# Nanobody variants against a NIPSNAP domain-containing protein

Target, a NIPSNAP domain-containing protein from the TACK group: MLYIFNFNLKEYKVMEYQKFIKENEKTMVEHAPKGWKYMGTYFYVLGFGPYTAAQFWEISDYADFDTFRNHEDPTWLKLMERSMEFGTPEPTPAWLLREAGDTKITEPKKKP

Starting nanobody, numbered sequentially like the target: EVQLVESGGGLVQAGGSLRLSCVASGIIFLGIQMAWYRQPPGNERDWVATIFFVFTYYADSVKGRFTVSRDNAKNTLYLQMNSLEPEDTATYYCWDQTLDIWGQGTLVTVSS

Co-folded model of the target and the binder:
């Protein structure tokens, strides 16, 4: 399943947030809750959606939300607090997607 | 199926206090980000407070008077409202970010 955390950045904070992610992305992955696979941080192109940015995470099942909620790693919590400081105080909805199984175009295998 | 149910609203005199509760039923998604909103009569729905992990955020109009909290064991979100004013009169809604779902609301009326 793909969990998409949409958010709005405070005015003039896009460059500072990008720098924050660049500097802290590896540490964030190392301290993330078990079962949560970081897939990347993206900025919405102007005029394409109601949000500034999105962060993509891969998870396996609903139990991963309990793991997230109960994650008490001090490094993780400090990064989450710092991350929230870039955002507007009003929250934005997340999206939870599952793959449409057996619908992808299969790529040819590499020939020897 | 997950539902959010608010309770604890009522009529209170200015300067009084109320504690609102929001109980989630069904699969547990409470614990990433939840918020309180309010809709004054004849007006749009306004953001009030957000909780994310142990971090809380408030609209300027309620800061210092309202406190958001949660009990993950009971799947319950709380809003403690102190020093209530007539302008706090509204229907109060809880919201879960992950599910993007709203409760039915609980009416708070503050009389002078």
């Amino acid at each position: 399943m793909l969990y998409i955390f949409n958010f709005n950045l405070k005015e003039y904070k896009v460059m500072e947030y990008q720098k924050f992610i660049k500097e802290n992305e590896k540490t964030m992955v190392e301290h993330a809750p078990k079962g949560w696979k970081y897939m990347g941080t993206y900025f919405y192109v102007l005029g394409f959606g109601p949000y500034t940015a999105a962060q993509f995470w891969e998870i396996s099942d609903y139990a991963d939300f309990d793991t997230f909620r109960n994650h008490e790693d001090p490094t993780w919590l400090k990064l989450m607090e710092r991350s929230m400081e870039f955002g507007t105080p009003e929250p934005t909805p997340a999206w939870l997607l599952r793959e449409a199984g057996d619908t992808k175009i299969t790529e040819p295998k590499k020939k020897p | 199926e997950v539902q959010l149910v608010e309770s604890g609203g009522g009529l209170v005199q200015a300067g009084g206090s109320l504690r609102l509760s929001c109980v989630a039923s069904g699969i547990i998604f409470l614990g990433i980000q939840m918020a309180w909103y309010r809709q004054p009569p004849g007006n749009e729905r306004d953001w009030v407070a957000t909780i994310f992990f142990v971090f809380t955020y408030y609209a300027d109009s309620v800061k210092g008077r309202f406190t958001v909290s949660r009990d993950n064991a009971k799947n319950t979100l709380y809003l403690q409202m102190n020093s209530l004013e007539p302008e706090d009169t509204a229907t109060y809604y809880c919201w879960d970010q992950t599910l993007d779902i709203w409760g039915q609301g609980t009416l708070v009326t503050v009389s002078s």

All structures here, and every gain, loss or lack of change, are computed rather than measured.

## Y57R

The Y57R swap in CDR2 is predicted to stabilize the complex relative to the starting design. Tyrosine packs only against target M84. Arginine keeps that contact, reaches target P89 and hydrogen-bonds to the backbone of target M84 and T88. Its long, flexible side chain probably suits this spot where a helix gives way to a loop. This variant becomes the best design so far.

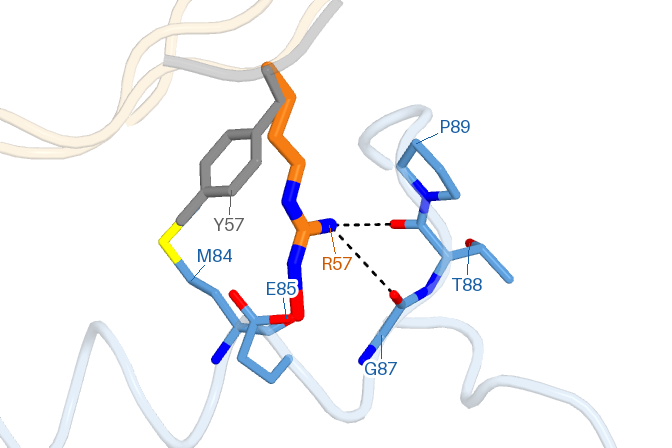
Y57R beside target M84, T88 and P89, with the old side chain gray, the new one orange and target residues blue. These views use one predicted model apiece and draw its polar contacts as dashes; the discussion ignores those that don't recur across predictions.

## Q33E

In CDR1, Q33E is predicted to destabilize the complex. Both side chains rest on target P91, but the hydrogen bond from binder Y37 to target E90 disappears, and binder F29 shifts from target R69 to Y62 and F65. An added negative charge near the acidic E90 may be unfavorable in this setting. Q33 stays.

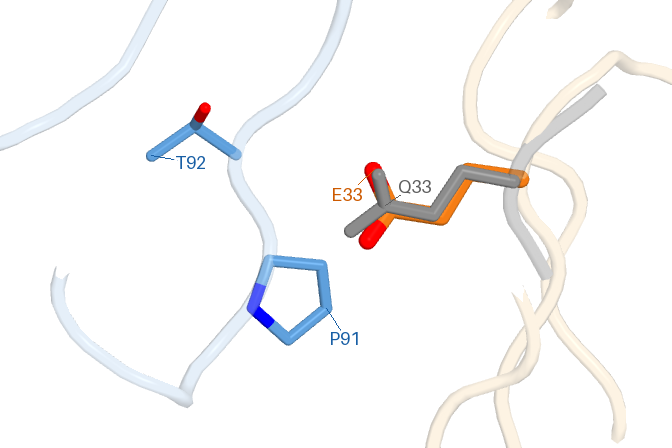
Q33E with target P91 and T92.

## W95Q

Swapping binder W95 in CDR3 for glutamine is predicted to destabilize the complex greatly. Tryptophan lies across target P91, T92 and P93, whereas glutamine finds no lasting contact. New hydrogen bonds form elsewhere, but binder Y37 loses its bond to target E90. A broad aromatic face appears well matched to the proline rings of this loop, and W95 is retained.

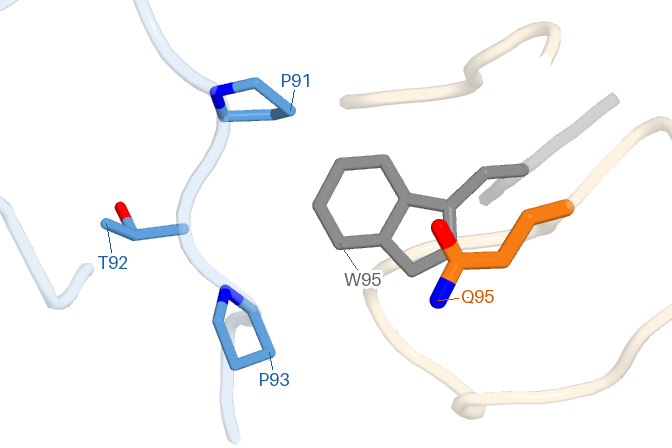
W95Q with target P91, T92 and P93.

## F55Y

The CDR2 swap F55Y is predicted to make the complex less stable. Phenylalanine packs against target L77, E81 and M84. Tyrosine keeps the latter two but trades packing on L77 for a hydrogen bond to its backbone, while binder I32 loses touch with target Y3. The new bond may not repay the cost of taking a hydroxyl out of water. The swap is dropped.

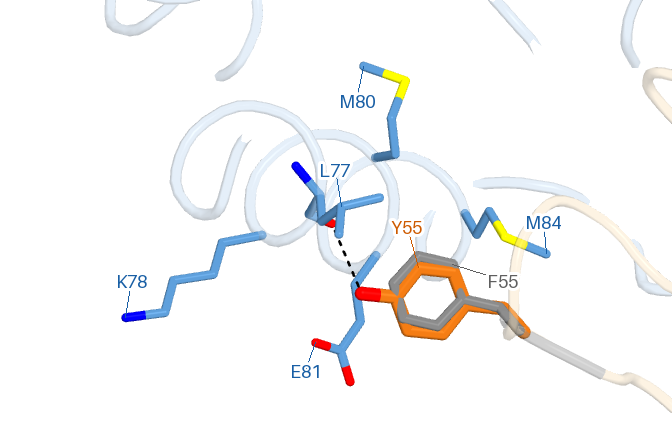
F55Y with target L77, E81 and M84.

## L30D and R57S

Together, L30D in CDR1 and R57S in CDR2 are predicted to destabilize the complex sharply. Aspartate keeps leucine's contact with target F65 and adds a backbone hydrogen bond to target R69. Serine only grazes target P89, giving up arginine's packing and hydrogen bonds. Either the charge against an aromatic ring or the shorter reach could be responsible, and neither swap is kept.

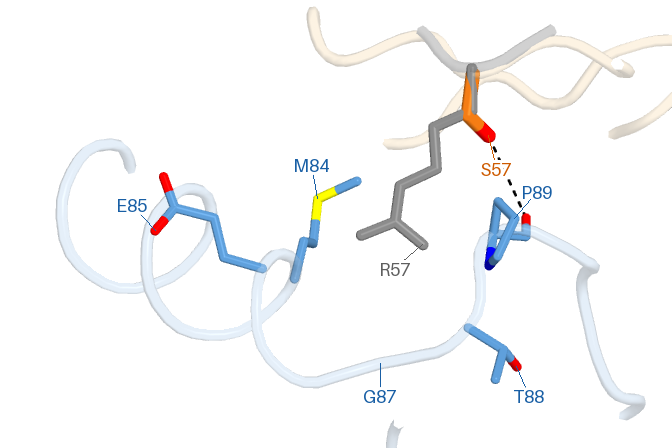
R57S with target M84, T88 and P89.

## F29I and Q33E

Pairing F29I with Q33E, both in CDR1, is predicted to destabilize the complex. Phenylalanine packs on target R69 and bonds to it through the backbone, while isoleucine settles against target Y62 and F65 instead. Position 33 still touches target P91. Since Q33E is unfavorable alone on this background, the effect of F29I is unclear. The pair is set aside.

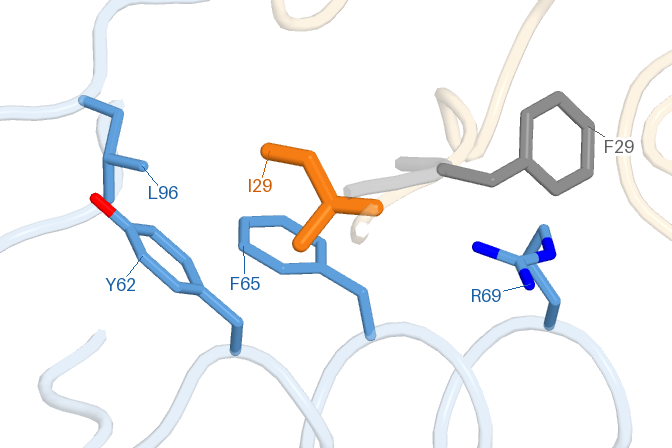
F29I with target Y62, F65 and R69.

## G31K

A less stable complex is predicted for G31K in CDR1. Glycine makes only glancing contact with target R69. Lysine packs against it but brings two positive charges close together, and binder F29 loses its hold on the same arginine. Repulsion is a likely explanation, and the variant is not carried forward.

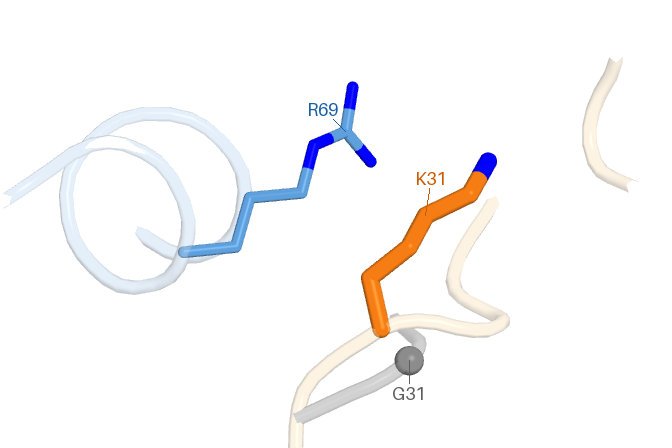
G31K with target R69.

## F52D

F52D, in CDR2, is predicted to destabilize the complex severely. Phenylalanine sits against target M80 and M84, and with aspartate no reliable binding arrangement emerges, so there are no new contacts to compare. A small, charged group is probably a poor partner for these nonpolar methionines. F52 remains.

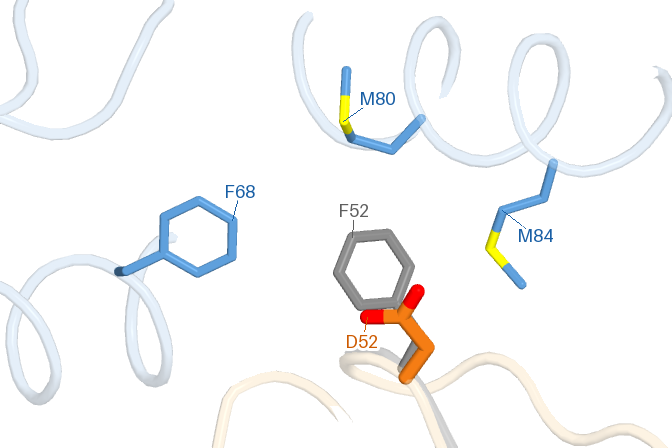
F52D with target F68, M80 and M84.

## Q97V and T98S

The CDR3 swaps Q97V and T98S are jointly predicted to destabilize the complex. Valine keeps the backbone pairing with target A94 and packs on target P91 and P93, but cannot make glutamine's hydrogen bond to the backbone of target T92. Serine still bonds to target Y3 but, lacking threonine's methyl group, loses target F65. Their shares cannot be separated, and both are discarded.

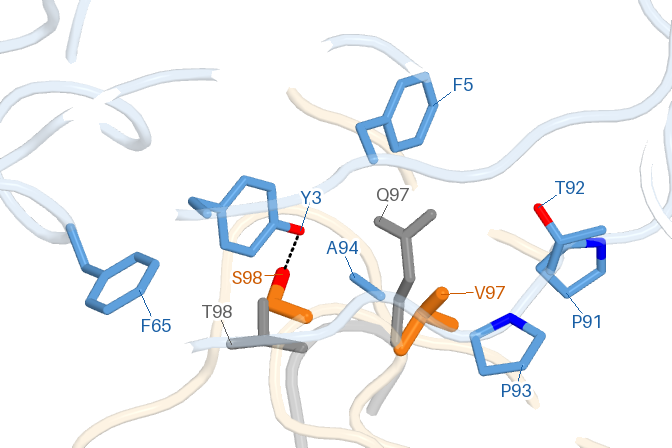
Q97V and T98S with target Y3, F65 and P91 to A94.

## G31S and Q97S

Combining G31S in CDR1 with Q97S in CDR3 is predicted to stabilize the complex. Position 31 goes from brushing target R69 to forming a backbone hydrogen bond with it, without the charge that lysine brought. S97 sheds glutamine's side-chain contacts but preserves the backbone pairing with target A94, and binder F52 gains target F68.

Small side chains may help the loops settle against the target, though neither swap can be credited alone. Both enter the best design so far.

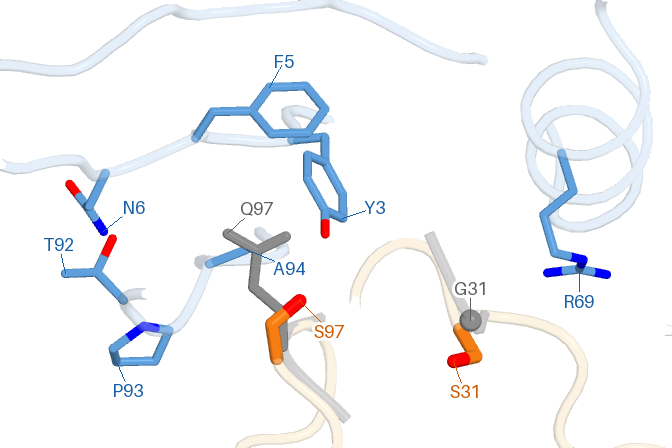
Q97S and G31S with target R69, T92, P93 and A94.

## Q33E and F53V

With Q33E in CDR1 and F53V in CDR2, the prediction is a more stable complex. E33 packs on target P91 as glutamine does. Valine keeps target F68 but gives up phenylalanine's contacts with target W76 and L77, so the contacts do not explain the gain.

Q33E is unfavorable in the earlier variants, but the background has since changed and F53V is not tested alone. Both swaps are carried forward in the best design so far.

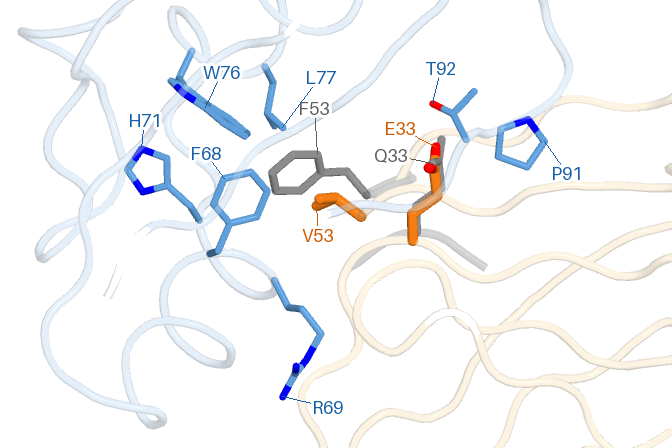
F53V and Q33E with target F68, W76, L77 and P91.

## F55W and W95Q

F55W in CDR2 together with W95Q in CDR3 is predicted to destabilize the complex strongly. W55 covers the same target residues as phenylalanine: L77, M80, E81 and M84. Q95 abandons most of the target's proline loop, only skimming P91. The large loss with W95Q alone makes it the likely main cause. Neither swap is adopted.

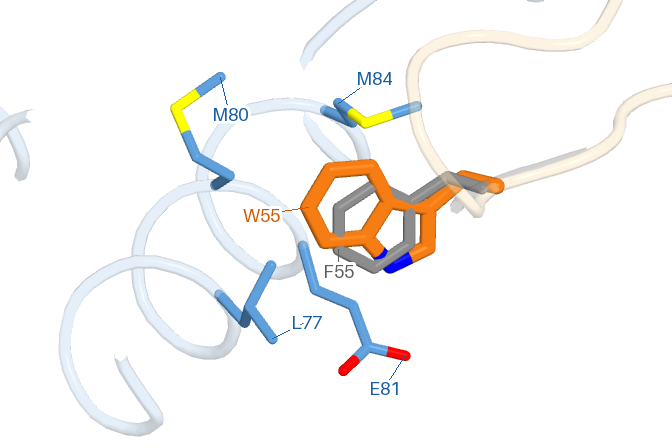
F55W with target L77, M80, E81 and M84.

## L30K

The CDR1 swap L30K is predicted to leave the stability of the complex about the same. Leucine packs on target Y62 and F65, whereas lysine turns toward target D66 and R69. Binder F29 picks up contact with F65, which may compensate. The best design so far keeps L30.

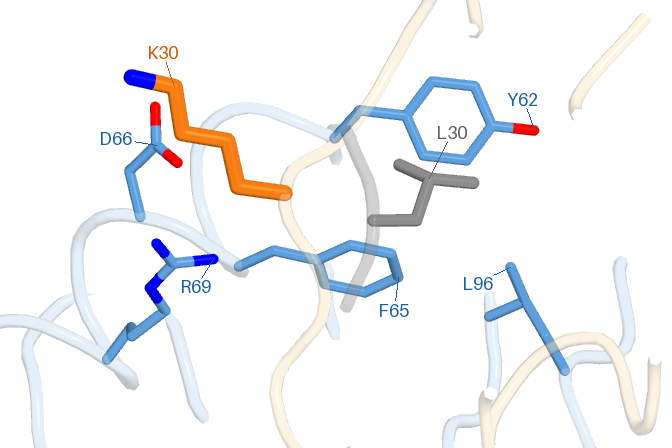
L30K with target Y62, F65, D66 and R69.

## L30G and I32L

Little change in stability is predicted when L30G and I32L are combined in CDR1. Glycine gives up leucine's packing, and binder F29 again moves onto target F65, while backbone bonds to target R69 lapse. L32 meets the same aromatic cluster as isoleucine: target Y3, F5, W36, F65 and F68. Position 30 seems forgiving here, but the pair is not kept.

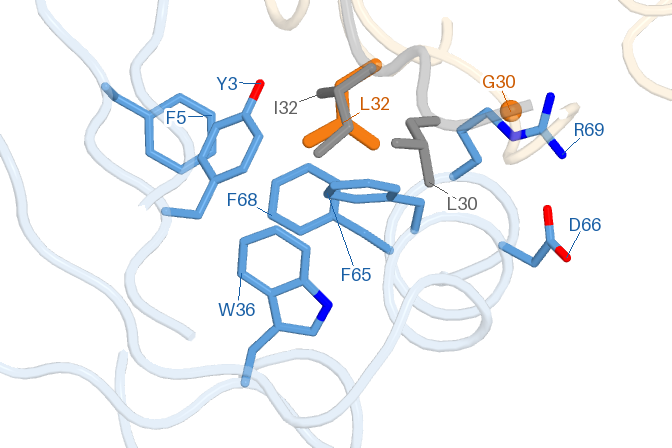
I32L and L30G with target Y3, F5, W36, F65, F68 and R69.

## S97T

Adding a methyl group through S97T in CDR3 is predicted to destabilize the complex. Threonine retains the backbone pairing with target A94 and adds packing on target T92, so no lost contact accounts for the result. Branching close to the backbone, shared with the earlier valine, may fit poorly here. S97 stays.

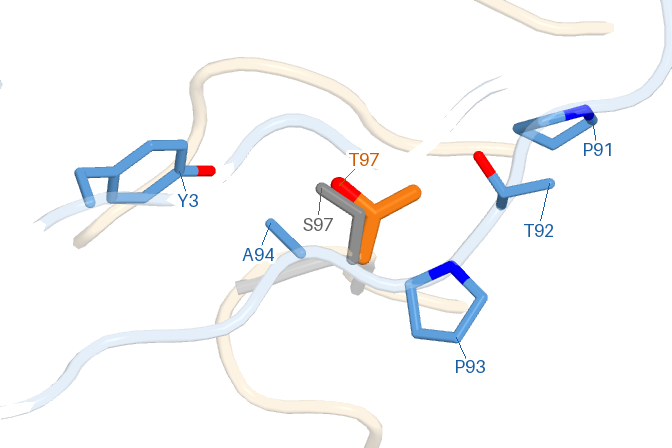
S97T with target T92, P93 and A94.

## F29Y and T98L

The variant carrying F29Y in CDR1 and T98L in CDR3 is predicted to destabilize the complex. Y29 loses the backbone bond to target R69 and makes no persistent contact. L98 spreads onto target F65, A94, W95 and L96, but has no hydroxyl to bond with target Y3, and binder Y37 loses its bond to target E90. The extra packing apparently does not offset these losses, and both swaps are dropped.

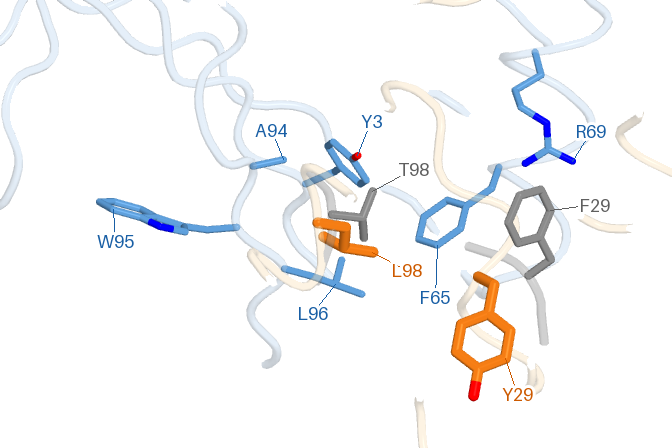
T98L and F29Y with target Y3, F65, R69 and A94 to L96.

## R57Y and T98E

Stability is predicted to fall with R57Y in CDR2 and T98E in CDR3. Tyrosine returns to packing on target M84 alone, without arginine's hydrogen bonds. E98 keeps the bond to target Y3 and touches target F65, while binder L30 loses its packing. Undoing the favorable Y57R probably contributes, as may a charge among aromatic rings. The variant is not retained.

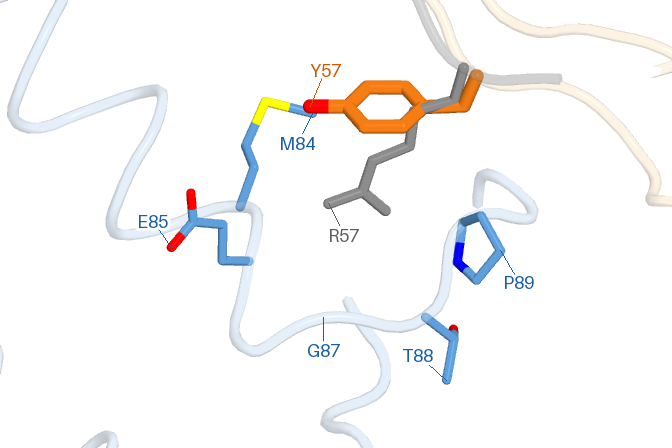
R57Y with target M84, T88 and P89.

## I32F and T50I

I32F in CDR1 and T50I in CDR2 are together predicted to destabilize the complex greatly. F32 contacts the same aromatic cluster as isoleucine, and I50 packs on target P91 as threonine does. Binder L30, however, loses target Y62 and F65. Crowding by the larger side chains is plausible, but the contacts do not reveal which is at fault. Both are left out.

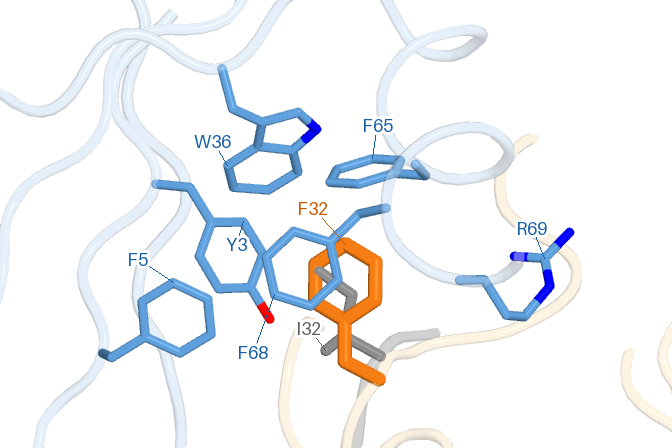
I32F with target Y3, F5, W36, F65 and F68.

## I32L and R57Q

The combination of I32L in CDR1 and R57Q in CDR2 is predicted to have little effect on the complex. Leucine again preserves contact with the aromatic cluster. Glutamine packs on target P89 but loses arginine's hydrogen bonds and its contact with target M84. Those bonds may be dispensable here, or leucine may offset their loss. The best design so far is unchanged.

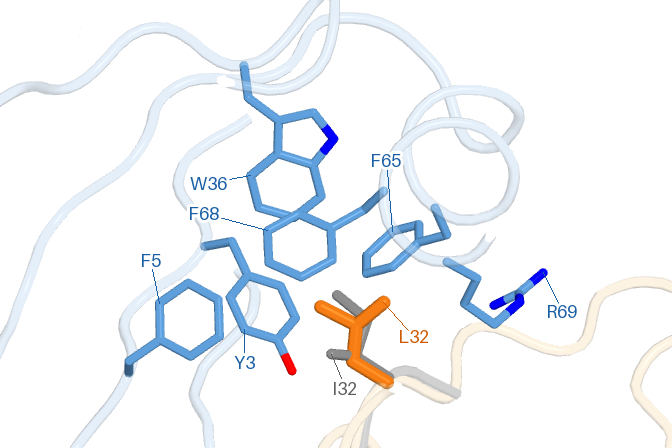
I32L with target Y3, F5, W36, F65 and F68.

## What the predictions favor

The overall best design carries G31S, Q33E, F53V, Y57R and Q97S. It is predicted to form a much more stable complex than the starting design, with a confidently modelled interface.

Final sequence: EVQLVESGGGLVQAGGSLRLSCVASGIIFLSIEMAWYRQPPGNERDWVATIFVVFTRYADSVKGRFTVSRDNAKNTLYLQMNSLEPEDTATYYCWDSTLDIWGQGTLVTVSS

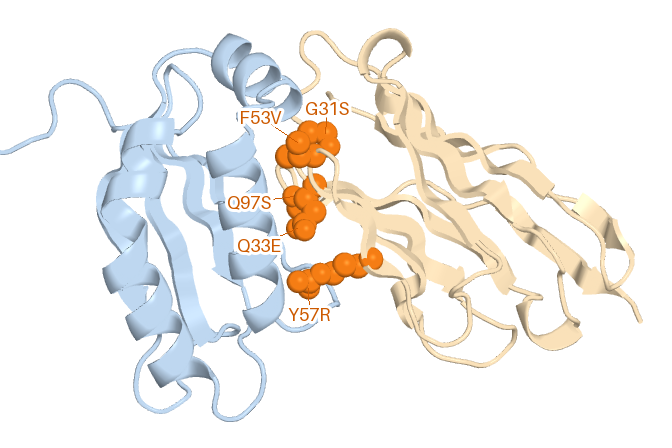
The final complex, with the target pale blue, the binder pale orange and side chains that differ from the start as orange spheres.

The predictions favor a binder that covers the target's nonpolar surfaces. Binder position 95 calls for a broad aromatic side chain on target P91 to P93, and positions 52 and 55 suit phenylalanine against the helical face around target M84. Isoleucine or leucine at binder position 32 fits the aromatic cluster around target Y3 and F68.

Polar contacts complete the interface. Binder position 57 favors a long polar side chain that reaches target P89, with arginine preferred to tyrosine. Serines at binder positions 31 and 97 accompany backbone bonds to target R69 and A94, while binder T98 and Y37 bond to target Y3 and E90. Binder position 30 tolerates some variety, and E33 and V53 are supported only as a pair.

The predictions argue against glutamine at binder position 95, aspartate at 52, tyrosine at 55, branching near the backbone at 97, added bulk at 32 and 50 together, and a positive charge at 31 beside target R69.